Q: The target is a lipocalin/cytosolic fatty-acid binding domain-containing protein from Rotaria: MASSNTIESLIGTWDHVRSENLDDFLKEVGVPMLIRMMATRSNPRVVISEKDGVWTIRTETALKTQTSTFTPGVEFTDTTPGGQQVQTLIVFENGTWIQKITDTKVKETVVKRFVNDEGLQQVEMTCGPAKACRWFKRAN

The starting design is a 66-residue minibinder: SLEELERRLDEVEATIERAGINPELYKKIVSLVRKFLRDPSLSYEEKEEVLRTLEKQVREDIRAAQ

This is the structural model for those sequences.
């Protein structure tokens, strides 16, 4: 979905508001039931920053903190929550962050991020038939 | 109490070790559950539910291995 806000509006600190169908998405990705129970009950904080064209996203959860650093349009090796290294590509189109795992060894996963008309960061996640959505509010 | 939940987790960990079931998997799971129990933003009920579920899963896996 195209966003009317610029990509730079994603920069900042964001706190989780709610999620829809997260368990279905995690099940499709292959996350064990107990870990899904913990993940769906957790309220992560997302911190997005940029310096000199290099972007960083830090996701702070009860289970772990994960940090990814990338240049838009340049494939990079990212690390999944389970520690698996995968080739990933993130591009920005019309104010939307579009992230795809390009590694053929894993099931295709697409993550889209944008600031919606309510000022929330909306995160749409797809893996196979599973589609989930998460919403985050800007922290003070 | 949260101390009781931690003690129950320690007992489950010991049970897993004695049984020798899926040691690589359960080592990761116990570590994650311990972090979950220590998160102050979560309610006692949420923590107890996760721990109870782990205890049940371990008992079922042990039974299946017999």
């Amino acid at each position: 979905m195209a966003s009317s806000n610029t990509i730079e509006s994603l920069i900042g600190t964001w706190d989780h508001v709610r999620s829809e169908n997260l368990d279905d998405f995690l099940k499709e990705v292959g996350v064990p039931m107990l870990i899904r129970m913990m993940a769906t009950r957790s309220n992560p904080r997302v911190v997005i920053s940029e310096k000199d064209g290099v972007w960083t996203i830090r996701t702070e959860t009860a289970l772990k903190t994960q940090t990814s650093t990338f240049t838009p349009g340049v494939e990079f090796t990212d690390t999944t929550p389970g520690g698996q290294q995968v080739q990933t590509l993130i591009v920005f189109e019309n104010g939307t962050w579009i992230q795809k795992i390009t590694d053929t060894k894993v099931k295709e996963t697409v993550v889209k991020r944008f600031v919606n008309d309510e000022g929330l960061q909306q995160v749409e996640m797809t893996c196979g038939p599973a589609k989930a959505c998460r919403w985050f509010k800007r922290a003070n | 109490s949260l101390e009781e939940l931690e003690r129950r987790l320690d007992e489950v960990e010991a049970t897993i070790e004695r049984a020798g079931i899926n040691p690589e998997l359960y080592k990761k799971i116990v570590s994650l559950v311990r972090k979950f129990l220590r998160d102050p933003s979560l309610s006692y009920e949420e923590k107890e539910e996760v721990l109870r579920t782990l205890e049940k899963q371990v008992r079922e896996d042990i039974r299946a291995a017999q």

Where do they meet?

A: The binder's second and third helices lie against a helical patch of the target, where hydrophobic L34, M37 and M38 sit beside positively charged R41. The binder also reaches the target's loop residues A62 and L63. All structures and outcomes here are computational predictions, not assay results. Each mutant is built on and compared with the template, the best design so far.

Q: What does E49L do in the binder's third helix?

A: It is predicted to be very harmful. E49 rests against target M37 and forms a salt bridge with target R41. Leucine cannot pair with that charge, which may be why the mutant has no reliable predicted placement.

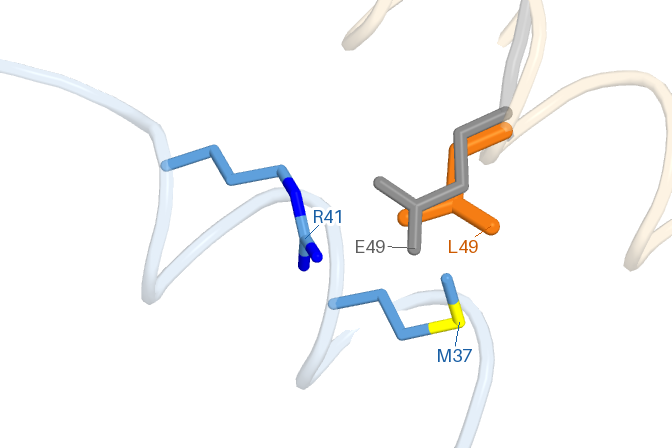
E49L beside target M37 and R41, with the old side chain gray, the new one orange and target residues blue. Only one of the repeated predictions is pictured each time, with dashes for its possible hydrogen bonds; the text goes by what most predictions agree on, which may be fewer bonds.

Q: And E49K?

A: Predicted affinity decreases sharply, and the binding geometry is again uncertain. Lysine puts a positive charge where glutamate faces target R41. Together, the two mutants suggest that the negative charge matters here.

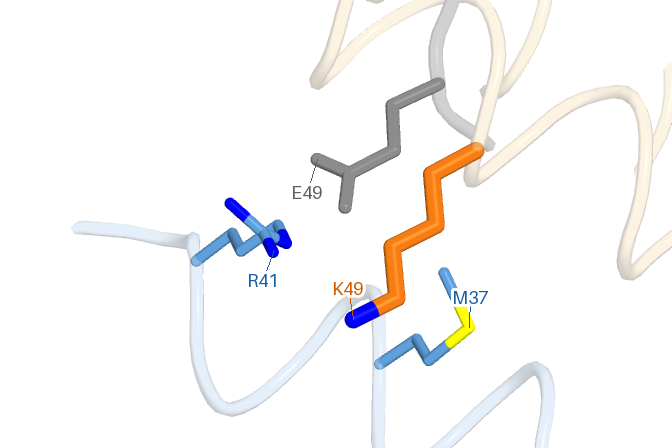
E49K with target M37 and R41.

Q: What about E46Y, a turn earlier in that helix?

A: It is inferior by the score. E46 only grazes target R41, and the mutant yields no dependable complex. Added bulk or lost charge could be responsible, but the contacts do not settle it.

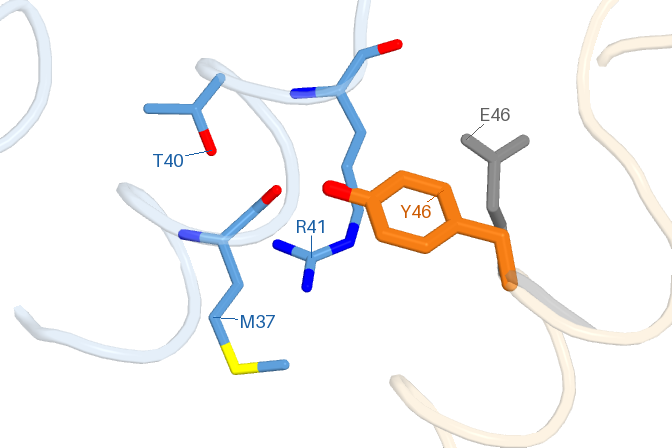
E46Y laid onto the template's pose, near target M37, T40 and R41.

Q: How does F36Y fare in the second helix?

A: It is predicted to be strongly harmful. F36 lies against target M38 and R41. Tyrosine adds just a hydroxyl, yet the mutant cannot be placed with confidence. Perhaps the ring occupies a snug spot with no room or partner for a polar tip.

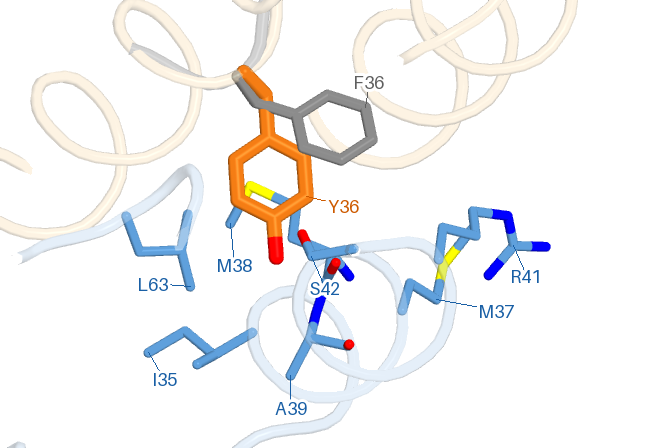
F36Y laid onto the template's pose, among target residues including M38, R41 and L63.

Q: What happens with V50M in the third helix?

A: Predicted affinity decreases greatly. V50 touches target M38, while the mutant has no trustworthy bound arrangement. Methionine is also hydrophobic, so its longer shape is the likely problem.

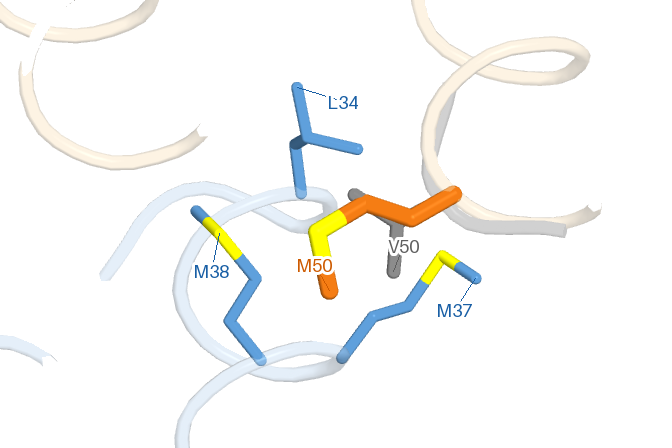
V50M overlaid on the template's pose, with target L34, M37 and M38.

Q: And K28Y in the second helix?

A: This change is predicted to be helpful. K28 has no lasting contact with the target, whereas tyrosine leans on target I35. Binder I29 also gains contact with target L34, and binder L42 with target R41. The ring plausibly extends the hydrophobic interface. K28Y joins the template.

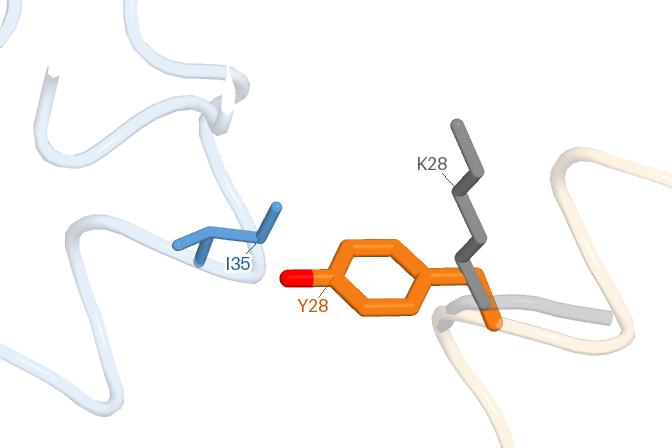
K28Y next to target I35.

Q: What does E46D do on that template?

A: It is predicted to be harmless, with no clear gain. Both acids touch target R41, and the shorter aspartate adds a salt bridge to it, but binder L42 loses its contact with that arginine. The effects may cancel, and the template keeps E46.

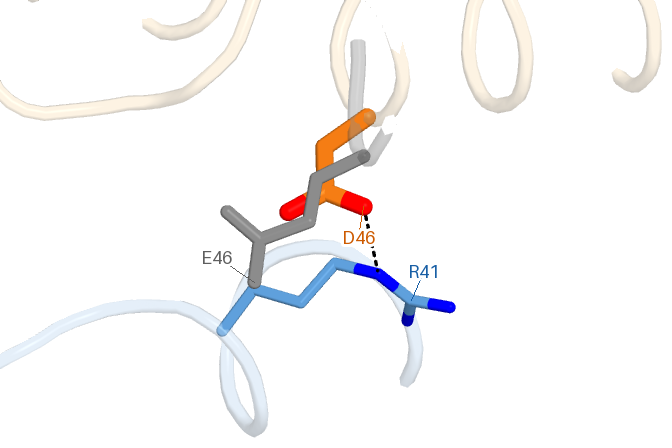
E46D beside target R41.

Q: What about R52E in the third helix?

A: Predicted affinity is essentially unchanged. Neither side chain steadily engages the target, which probably explains why reversing the charge matters so little. The change is not kept.

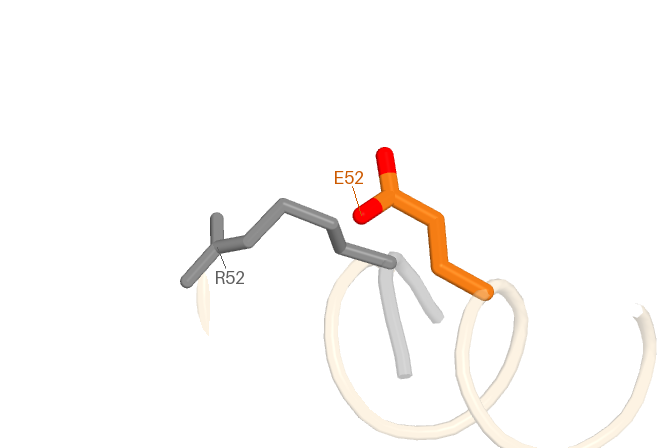
R52E, with no target residue near enough to draw.

Q: And L54W, further along that helix?

A: It is far inferior by the score. Tryptophan touches target L34 as leucine does, but binder Y28 loses contact with target I35. The large ring may push the neighbouring helix out of position.

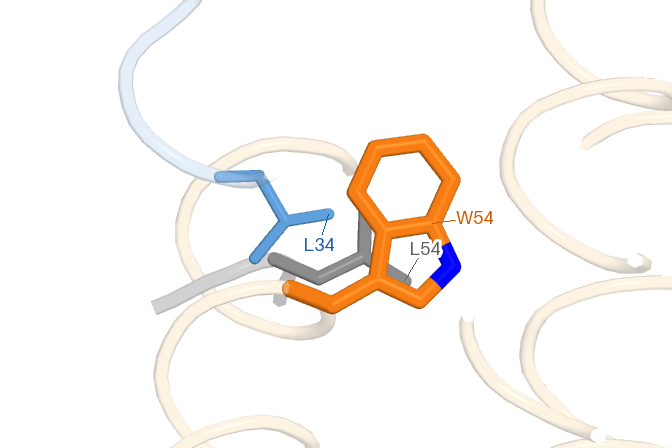
L54W against target L34.

Q: How does T53F, next door, compare?

A: It is about level by the score. Threonine and phenylalanine both meet target M33, L34 and M37. Meanwhile, binder Y28 parts from target I35, and binder I29 from target L34. A broader hydrophobic surface might offset those losses. The template retains T53.

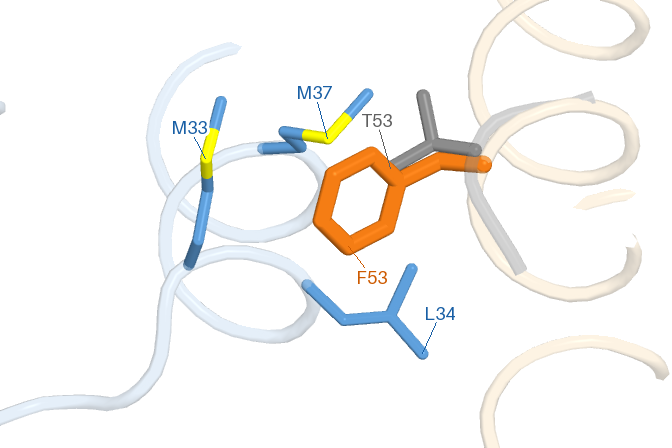
T53F with target M33, L34 and M37.

Q: What about L54Y?

A: Predicted affinity decreases. Tyrosine still reaches target L34, but binder Y28, I29 and L32 lose their respective contacts with target I35, L34 and M38. As with tryptophan, an aromatic ring here seems to disturb the second helix's fit.

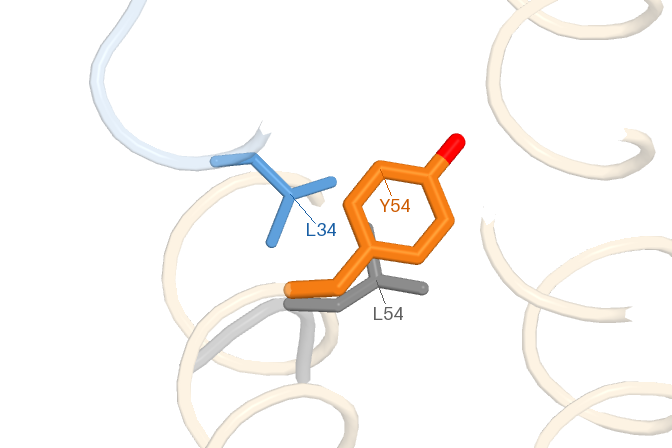
L54Y beside target L34.

Q: What does D39A do, in the loop between those helices?

A: Predicted affinity increases. D39 rests on target A62, which alanine only brushes. The gains appear elsewhere: binder Y28 hydrogen-bonds to target K64 and touches target G83, and binder I29 meets target I35. Removing the carboxylate may let the second helix settle better. The template now carries K28Y+D39A.

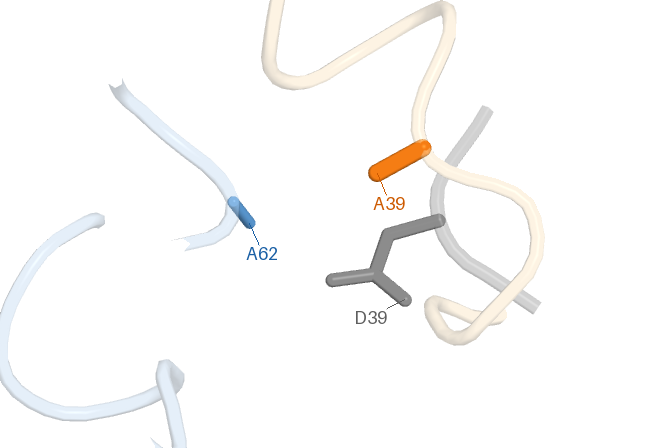
D39A near target A62.

Q: How does E46D fare in this background?

A: Again it is predicted to be harmless, without real benefit. Glutamate scarcely reaches target R41, while aspartate lies against it and forms a salt bridge. The contacts do not explain why this brings no gain. E46 stays.

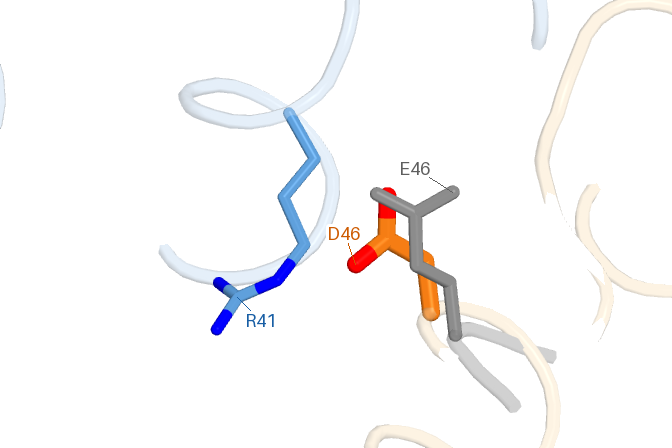
E46D with target R41.

Q: And V50S?

A: It is predicted to be severely harmful. Valine's contact with target M38 gives way to a complex too uncertain to interpret. Serine is smaller and polar. Taken with V50M, this suggests that the position needs both compact shape and hydrophobicity.

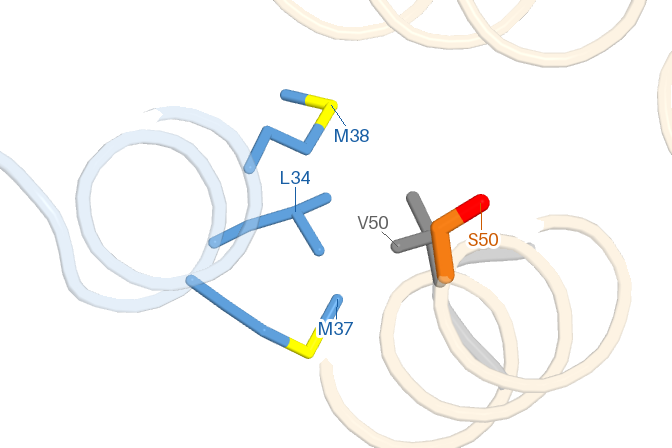
V50S near target L34, M37 and M38.

Q: What about K35N in the second helix?

A: It is superior by the score. Both side chains touch target L63, but asparagine also hydrogen-bonds to its backbone, so a short amide appears to suit this loop. Binder Y28 gains a hydrogen bond to the backbone of target P81, binder L32 meets target K64, and binder A39 settles against target A62, although binder F36 loses contact with target L63. K35N enters the template.

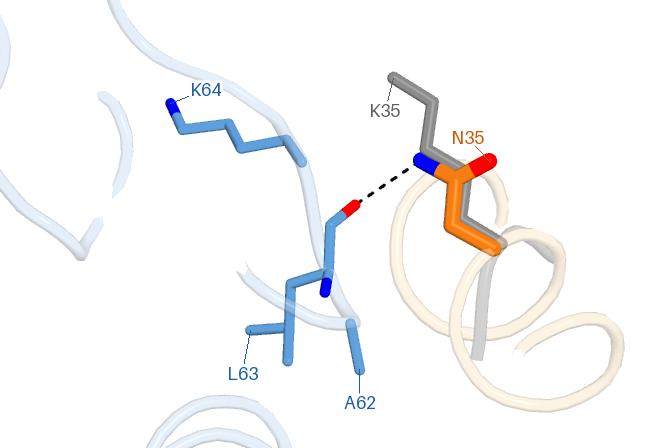
K35N beside target A62, L63 and K64.

Q: What does L54Q do?

A: It is predicted to be harmful. Glutamine keeps leucine's contact with target L34, so the contacts alone offer no explanation. A polar amide is presumably a poorer partner for that hydrophobic side chain.

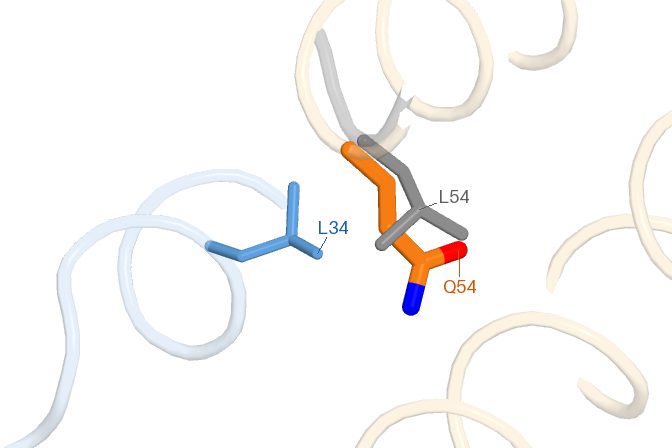
L54Q next to target L34.

Q: Which design is best overall?

A: The one carrying K28Y+K35N+D39A, which is far superior to the start by the score and has a confidently predicted interface. Its sequence is: SLEELERRLDEVEATIERAGINPELYKYIVSLVRNFLRAPSLSYEEKEEVLRTLEKQVREDIRAAQ

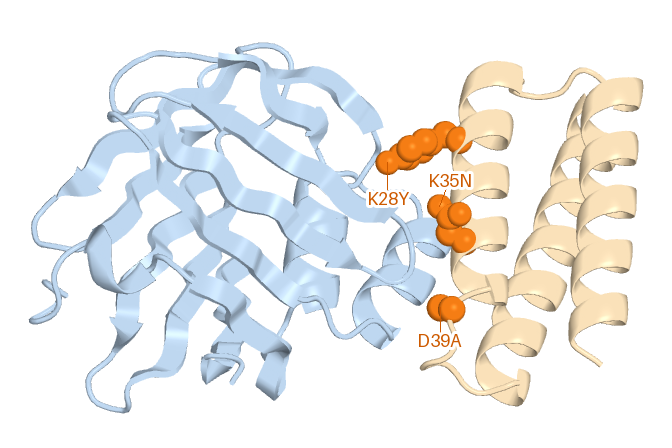
The whole complex, with the target pale blue, the binder pale orange and the K28Y+K35N+D39A side chains as orange spheres.

Q: What does this target want from a binder?

A: The predictions favor a closely fitted hydrophobic face, with binder I29, L32, V33, F36, V50, T53 and L54 covering target M33, L34, I35, M37 and M38. Among the side chains compared, they prefer phenylalanine at binder position 36, valine at 50 and leucine at 54, along with glutamate at 49 to pair with target R41.

Around that core, they favor tyrosine at binder position 28 for both packing and hydrogen bonds, asparagine at 35 to reach the target's backbone, and a small, neutral alanine at 39. E46D, R52E and T53F are tolerated without gain.

They argue against losing the acid at binder position 49, placing tyrosine at 36 or 46, and putting larger or polar side chains at 50 or 54.